A methionine sits in a loop of ribosome-binding factor A from Actinomycetota, and the 93-residue helical minibinder studied here starts out wrapped around it. All the structures and binding outcomes that follow are computed predictions, with nothing measured in an assay.

The target sequence: MRESSPRRYPRTARVNHVVQEVVADELERIDDDRLGMMTVTGVEVDPDLRHATVWLSSLSSETQEALGQHRVRLQGAIGRQMRMKRTPELRFRADPAVETGQRVEDILRGLEEDRD

The starting binder: DELRRAVDAYEAYIDERVGDNPEARENQRANLAYVLRYARLAEEIESDGGPYREAADRLRAEGLDLEVDSLLNAGRRNIRRAERLERRRRRAR

The predicted pose of the binder on its target:
Amino acid sequence: MRESSPRRYPRTARVNHVVQEVVADELERIDDDRLGMMTVTGVEVDPDLRHATVWLSSLSSETQEALGQHRVRLQGAIGRQMRMKRTPELRFRADPAVETGQRVEDILRGLEEDRD
Amino acid sequence: DELRRAVDAYEAYIDERVGDNPEARENQRANLAYVLRYARLAEEIESDGGPYREAADRLRAEGLDLEVDSLLNAGRRNIRRAERLERRRRRAR
Repeated sequence: MRESSPRRYPRTARVNHVVQEVVADELERIDDDRLGMMTVTGVEVDPDLRHATVWLSSLSSETQEALGQHRVRLQGAIGRQMRMKRTPELRFRADPAVETGQRVEDILRGLEEDRD
Repeated sequence: DELRRAVDAYEAYIDERVGDNPEARENQRANLAYVLRYARLAEEIESDGGPYREAADRLRAEGLDLEVDSLLNAGRRNIRRAERLERRRRRAR
């Protein structure tokens, strides 16, 4: 089913997902209280691999400063774990589509209601 | 259970970090709401007989495995972060 699904993942979607997991996993290892209240909701790597945007559930100025101080460490984790032609420079942004997470939840809820 | 413990750990974190600063507390409460949403989603997907488990399995079968995995992993990370905050608080007394 998965290989024959009508929904297809372009190569960039799989790269985005792996980078998201690497970044989120490394952030979990950083012992910095300023980071303890945010969730990585997505990553978008630019097609030329020069930049990647890390979307966060919320982003205070305090958290943004902390992320800036750890940016090189996070990029290093990507470089070590990914065999990319180059390591993208990370940009951190508040996810304007936080409702996207709610939308997936609503879709899940709607599928259950349709069965009833 | 894990979600209740996560709430307690994050609320203690907020009290420790911001005390009575009203703007900082409001910002941290907003952050907490997002953290708990993903933690709840993960718990509900993984619970035996949970409300979203069957729907998540169906979405995976339809080729949306990356989306489901991302949400689940985010929620699991939020729970683990809460556990670490609780352990740190106990060590610090």

That methionine is the target's Met37, and the binder's first two helices surround it with Tyr10, Tyr13, Ile14, Leu32 and Val35. The binder's fourth helix lays arginines along an acidic stretch from the target's Glu21 to Asp33, while its third rests against the target's Leu108. Each trial edits the binder and is compared with the running best, initially this starting design.

Is it true that Ala24→Glu + Asn31→Asp changes binding very little? No, predicted binding improves, and both edits carry forward. Position 24, in the binder's second helix, makes no steady contact either way. At position 31, a hydrogen bond to the target's Ser58 gives way to simple packing, and the binder's Leu71 loses the target's Val104. These contacts don't explain the gain.

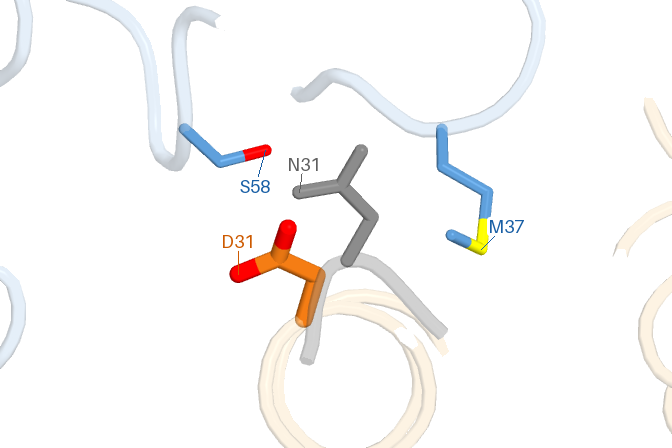
Asn31→Asp beside the target's Met37 and Ser58, with the old side chain in gray, the new one in orange and target residues in blue. Only one of the repeated predictions is pictured each time, with dashes for its possible hydrogen bonds; the text goes by what most predictions agree on, which may be fewer bonds.

Is Asn27→Ala + Ser70→Phe an upgrade? No, it is a large predicted downgrade. In the binder's fourth helix, Ser70 hydrogen-bonds to the target's His17, whereas the phenylalanine packs on the target's Gln20 and Thr41. The binder's Asp31 also slips off Ser58. Position 27 has no steady contact before or after, but could matter to the binder's own structure, so neither edit can be singled out.

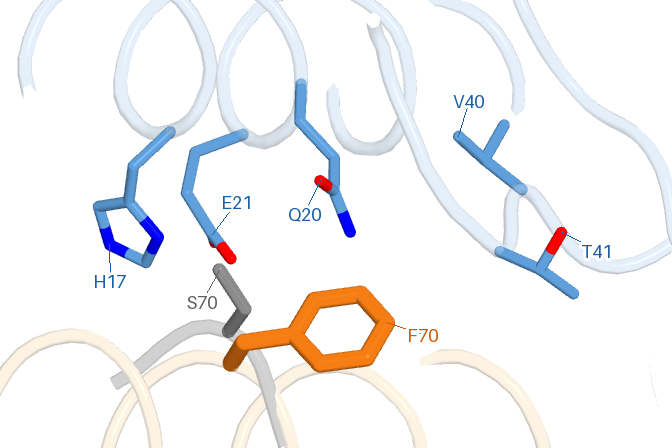
Ser70→Phe with the target's His17, Gln20 and Thr41.

Does the Arg37→Ser + Leu64→Ile variant gain or lose affinity? It is predicted to lose a great deal, and no reliable bound arrangement emerges. Arg37, in the binder's second helix, forms a salt bridge with the target's Glu105, which a short, neutral serine cannot reproduce. Leu64 only grazes the target's Tyr9, though a branched isoleucine may fit poorly at the start of the fourth helix.

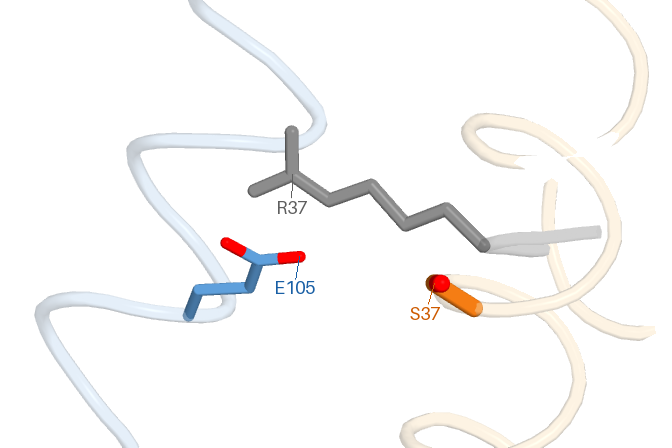
Arg37→Ser near the target's Glu105.

Is Asn27→Ala + Glu62→Ala + Leu85→Ile an improvement or a regression? A severe regression, as modelled. The binder's Glu62 gives up a faint contact with the target's Arg7, and position 85 stops brushing the target's Asp33 and Gly36. Such small losses hardly account for the drop. Asn27→Ala appears in this setback and an earlier one, which makes it a suspect, though it is never tested alone.

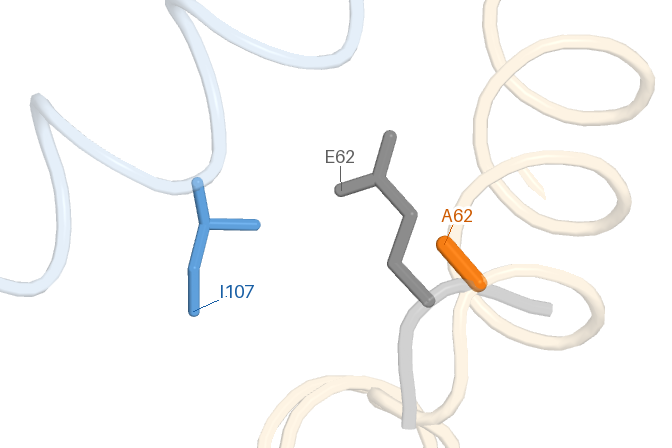
Glu62→Ala near the target's Ile107.

Does the binder bind better with Asp31→Asn + Asp65→Pro? No, it is predicted to bind far worse. The binder shifts, and the restored Asn31 hydrogen-bonds to the target's Ser57 and Met37 backbone. Proline, which has no backbone NH, loses position 65's backbone hydrogen bond to the target's Tyr9. The binder's Arg17 and Arg37 lose their salt bridges, and its Leu32 leaves Met37. Since the starting design accommodates Asn31, the proline is the likelier cause.

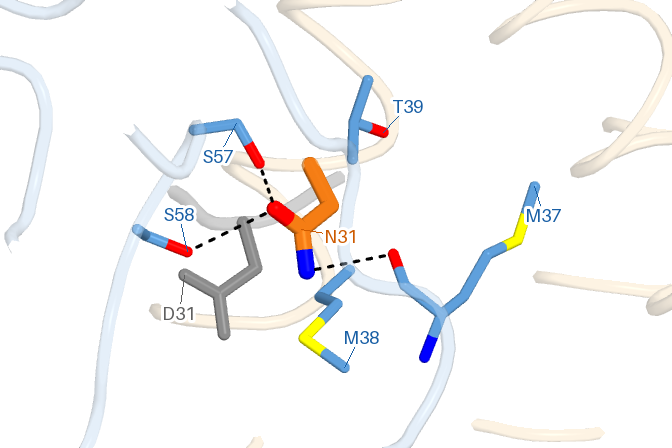
Asp31→Asn with the target's Met37, Ser57 and Ser58, the old binder laid onto the new pose.

Does binding go down after Arg37→Phe + Gly63→Pro? Yes, the prediction falls sharply and gives no trustworthy complex. Phenylalanine cannot pair with the charge of the target's Glu105. The binder's Gly63, in the loop before the fourth helix, makes a backbone hydrogen bond to the target's Tyr9, and rigid proline may distort that turn.

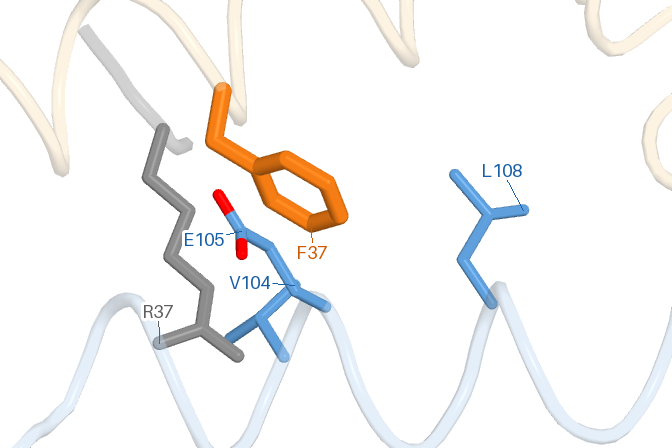
Arg37→Phe near the target's Val104, Glu105 and Leu108.

Is it true that Tyr52→Ala + Leu66→Asp + Arg81→Lys changes binding very little? Yes, predicted binding holds level, and the running best stays. Alanine abandons the tyrosine's packing on the target's Leu108 and Leu111. Asp66 trades the leucine's contacts with the target's Tyr9 for a salt bridge to its Arg14, while staying against its His17. Lys81 only skims the target loop where the arginine hydrogen-bonded to the Met38 backbone. In this combination, the new salt bridge may offset the losses.

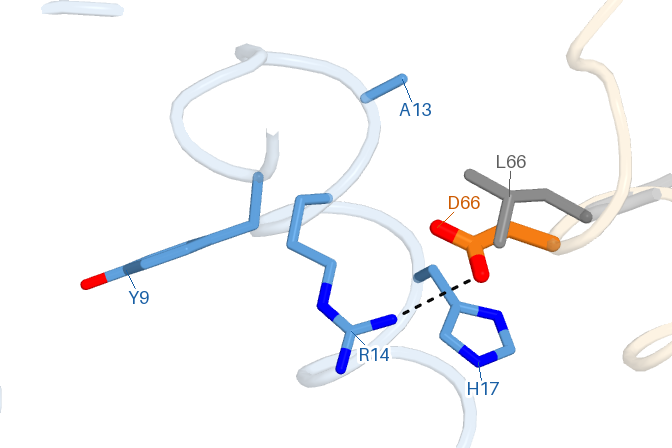
Leu66→Asp among the target's Tyr9, Ala13, Arg14 and His17.

Is Tyr13→His + Ala55→Glu + Glu67→Pro an upgrade? No, the prediction is a steep downgrade. His13 keeps the target's Met37 but loses the tyrosine's contacts with Gly36 and the Asp33 backbone. Ala55 packs on the target's Leu111, whereas glutamate merely brushes its Glu112, and the binder's Tyr52 leaves Leu108. Pro67 does pack on the target's Tyr9, but may strain its own helix. Weaker hydrophobic packing is a plausible contributor.

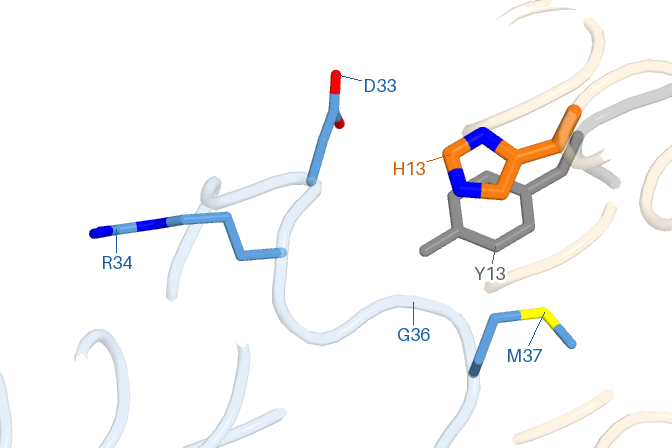
Tyr13→His beside the target's Asp33, Gly36 and Met37.

Does the Arg37→Lys + Leu64→Glu variant gain or lose affinity? It loses heavily in the prediction. Lysine preserves the salt bridge to the target's Glu105, and position 64 gives up only a glancing contact with the target's Tyr9. The contacts leave this unexplained, but keeping that salt bridge is evidently not enough.

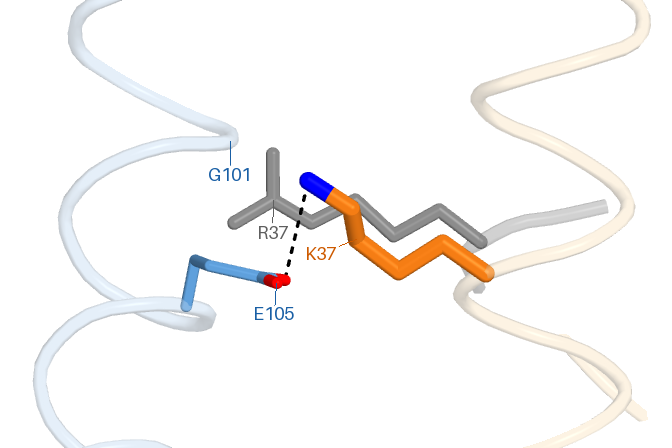
Arg37→Lys with the target's Gly101 and Glu105.

Is Arg77→Gln + Asn78→Arg an improvement or a regression? A major predicted regression, with no dependable placement of the binder. Its Arg77 normally forms salt bridges with the target's Glu21 and Asp25, and its Asn78 hydrogen-bonds to the target's Thr39. Moving the charge one residue along points it elsewhere around the helix, probably spoiling both roles.

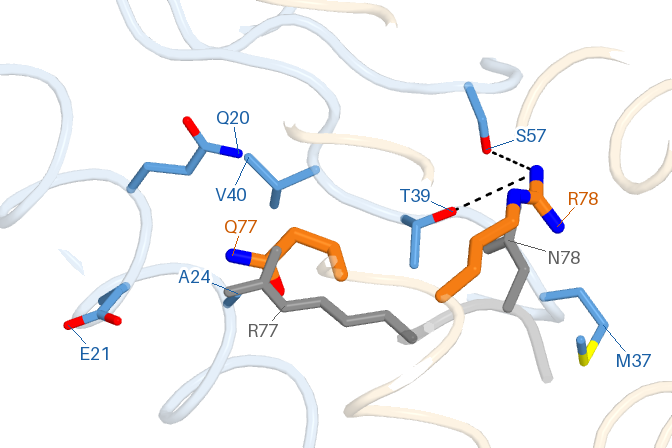
Arg77→Gln + Asn78→Arg with the target's Glu21, Ala24 and Thr39.

Does the binder bind better with Leu32→Val + Glu62→Tyr + Leu66→Glu? No, it is predicted to do much worse, without a convincing complex. Valine shortens a side chain that packs on the target's Met37, and glutamate puts a charge where Leu66 lies against the target's Tyr9, Arg14 and His17. Position 62 has only a marginal contact to lose. The earlier tolerance of Asp66 cautions against blaming the charge alone.

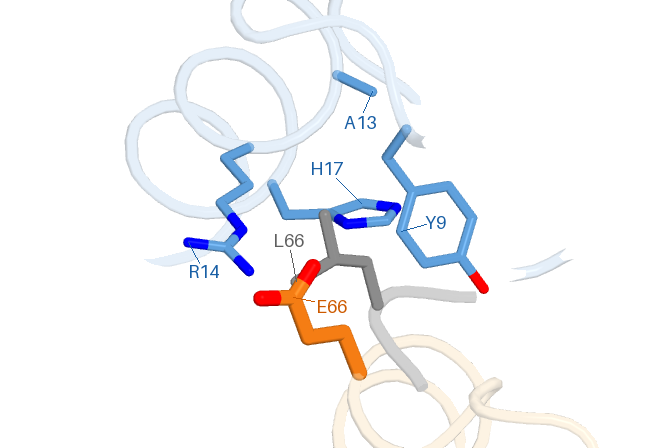
Leu66→Glu near the target's Tyr9, Arg14 and His17.

Does binding go down after Tyr13→Phe + Ala30→Arg? No, predicted binding goes up, and this becomes the running best. Without the hydroxyl, Phe13 cannot hydrogen-bond to the target's Asp33 backbone, but it packs on Asp33, Gly36 and Met37. A nonpolar ring may suit this spot, although the credit cannot be separated from Arg30, which makes no steady target contact. The binder's Asp31 loses its packing on Ser58.

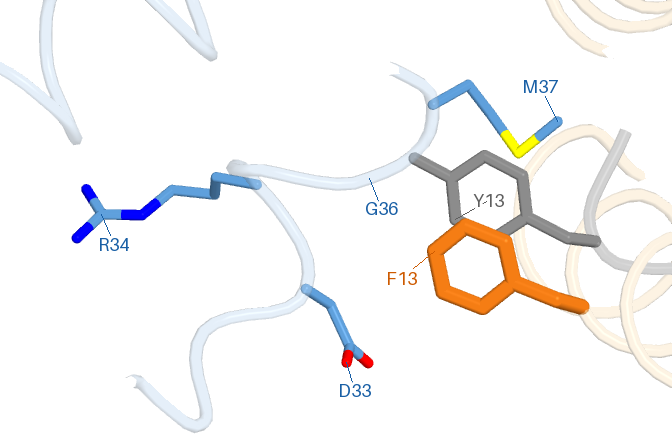
Tyr13→Phe against the target's Asp33, Gly36 and Met37.

Is it true that Ala61→Tyr + Glu67→Asp changes binding very little? No, predicted binding deteriorates badly, and the binder's placement becomes uncertain. Its Ala61 has no steady contact and its Glu67 is only just in reach of the target's Tyr9, so the interface offers little explanation. The edits may disturb the junction of the third and fourth helices.

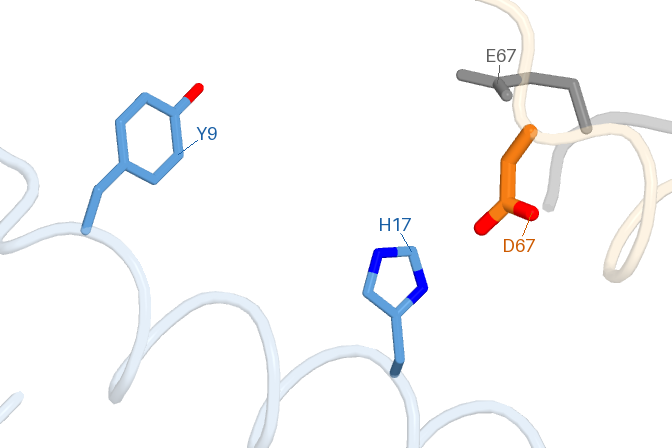
Glu67→Asp near the target's Tyr9 and His17.

Is Phe13→Tyr + Arg80→Tyr an upgrade? No, it is a large predicted downgrade that leaves no credible bound structure. The first edit restores a residue that earlier designs dock with, so suspicion falls more on the second. Arg80 packs on the target's Glu28 and forms a salt bridge with it, which neutral tyrosine cannot do.

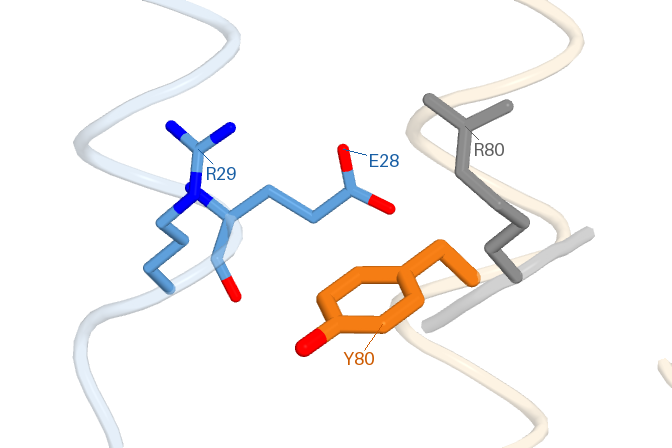
Arg80→Tyr near the target's Glu28 and Arg29, the variant laid onto the earlier design's pose.

Does the Leu64→Gly + Ser70→Phe variant gain or lose affinity? It gains predicted affinity, and both edits are kept. Phe70 again forfeits the hydrogen bond to the target's His17, but this time packs on its Thr41 and Ile107. Gly64 lightly touches the target's Arg8 and Tyr9. The binder's Glu67 settles onto Tyr9, while its Leu59 leaves Ile107. Glycine may give the helix room to adjust, and the earlier setback with Phe70 seems to depend on the accompanying residues.

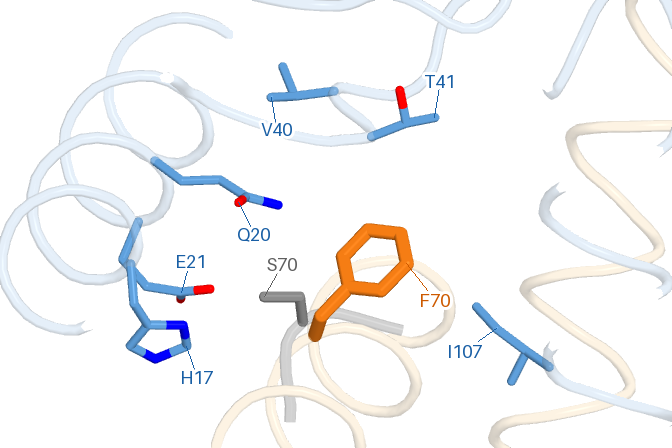
Ser70→Phe with the target's His17, Thr41 and Ile107.

Is Asn73→Arg + Arg88→Tyr an improvement or a regression? A deep predicted regression, with no well-defined complex. The binder's Asn73 hydrogen-bonds to the target's Glu21, and a longer arginine may not fit there despite its complementary charge. Tyrosine, meanwhile, cannot replace Arg88's salt bridges to the target's Asp31 and Asp33.

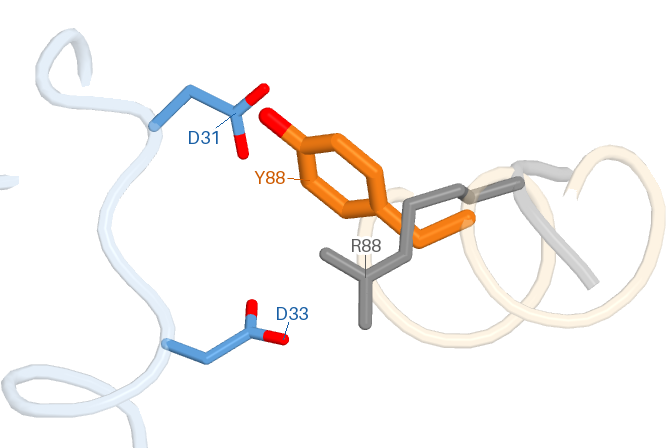
Arg88→Tyr near the target's Asp31 and Asp33, the variant laid onto the earlier design's pose.

Does the binder bind better with Gly64→Leu + Leu66→Asp? No, far worse by prediction, and its position is unresolved. Bulk returns at position 64, while aspartate replaces a leucine packed on the target's Tyr9, Ala13, Arg14 and His17. Both residues have been tolerated before, so the trouble may lie in combining them with newer edits such as Phe70.

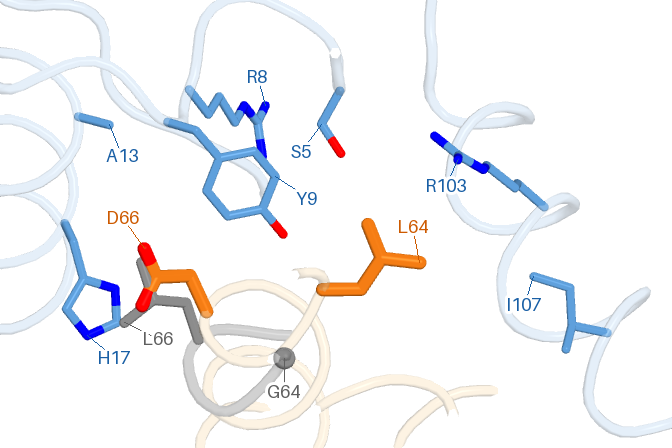
Gly64→Leu + Leu66→Asp near the target's Arg8, Tyr9, Ala13 and His17.

Does binding go down after Tyr34→Val + Glu62→Ala + Arg81→Lys? No, predicted binding rises, and all three edits are adopted. Val34 still packs on the target's Val98, without the tyrosine's hydrogen bond to its backbone. Ala62 drops a faint contact with the target's Arg8, and Lys81 keeps the hydrogen bond to the target's Gly36 backbone but not to Met38. The binder's Arg58 newly packs on the target's Arg115. These changes give no clear reason for the gain.

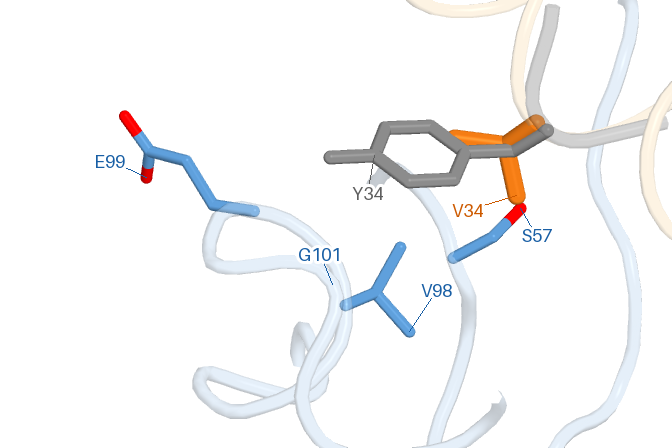
Tyr34→Val beside the target's Ser57 and Val98.

This last variant is the best overall, with a confidently modelled interface and far better predicted binding than the start. It carries Tyr13→Phe + Ala24→Glu + Ala30→Arg + Asn31→Asp + Tyr34→Val + Glu62→Ala + Leu64→Gly + Ser70→Phe + Arg81→Lys.

Its sequence: DELRRAVDAYEAFIDERVGDNPEERENQRRDLAVVLRYARLAEEIESDGGPYREAADRLRAAGGDLEVDFLLNAGRRNIRKAERLERRRRRAR

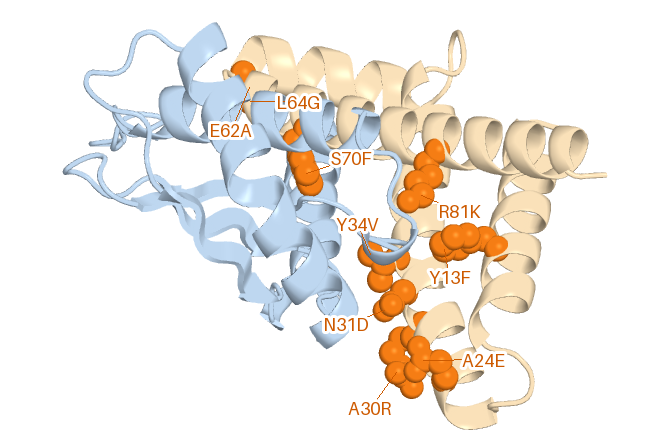
The final complex, with the target in pale blue, the binder in pale orange and side chains that differ from the start as orange spheres.

What does this target want from a binder? The predictions favor a hydrophobic cradle for its Met37, built from the binder's Tyr10, Phe13, Ile14, Leu32 and Val35. They favor nonpolar packing at binder positions 41, 55, 59, 70 and 71 against the target helix bearing Ile107, Leu108 and Leu111, with Phe70 accompanied by Gly64 and with Leu66 lying between the target's Tyr9 and His17. Along the target's acidic stretch, they favor arginines at binder positions 77, 80, 84 and 88, with Asn73 and Asn78 hydrogen-bonding to the target's Glu21 and Thr39.

The predictions disfavor variants that remove those positive charges, replace the binder's Arg37 or Asn27, or put proline at binder positions 63, 65 or 67 near the target's Tyr9. Because edits always come in groups, these are warnings about combinations more than verdicts on single residues. Side-chain hydrogen bonds at binder positions 13, 34 and 70 appear dispensable, since each disappears on the way to better predicted binding.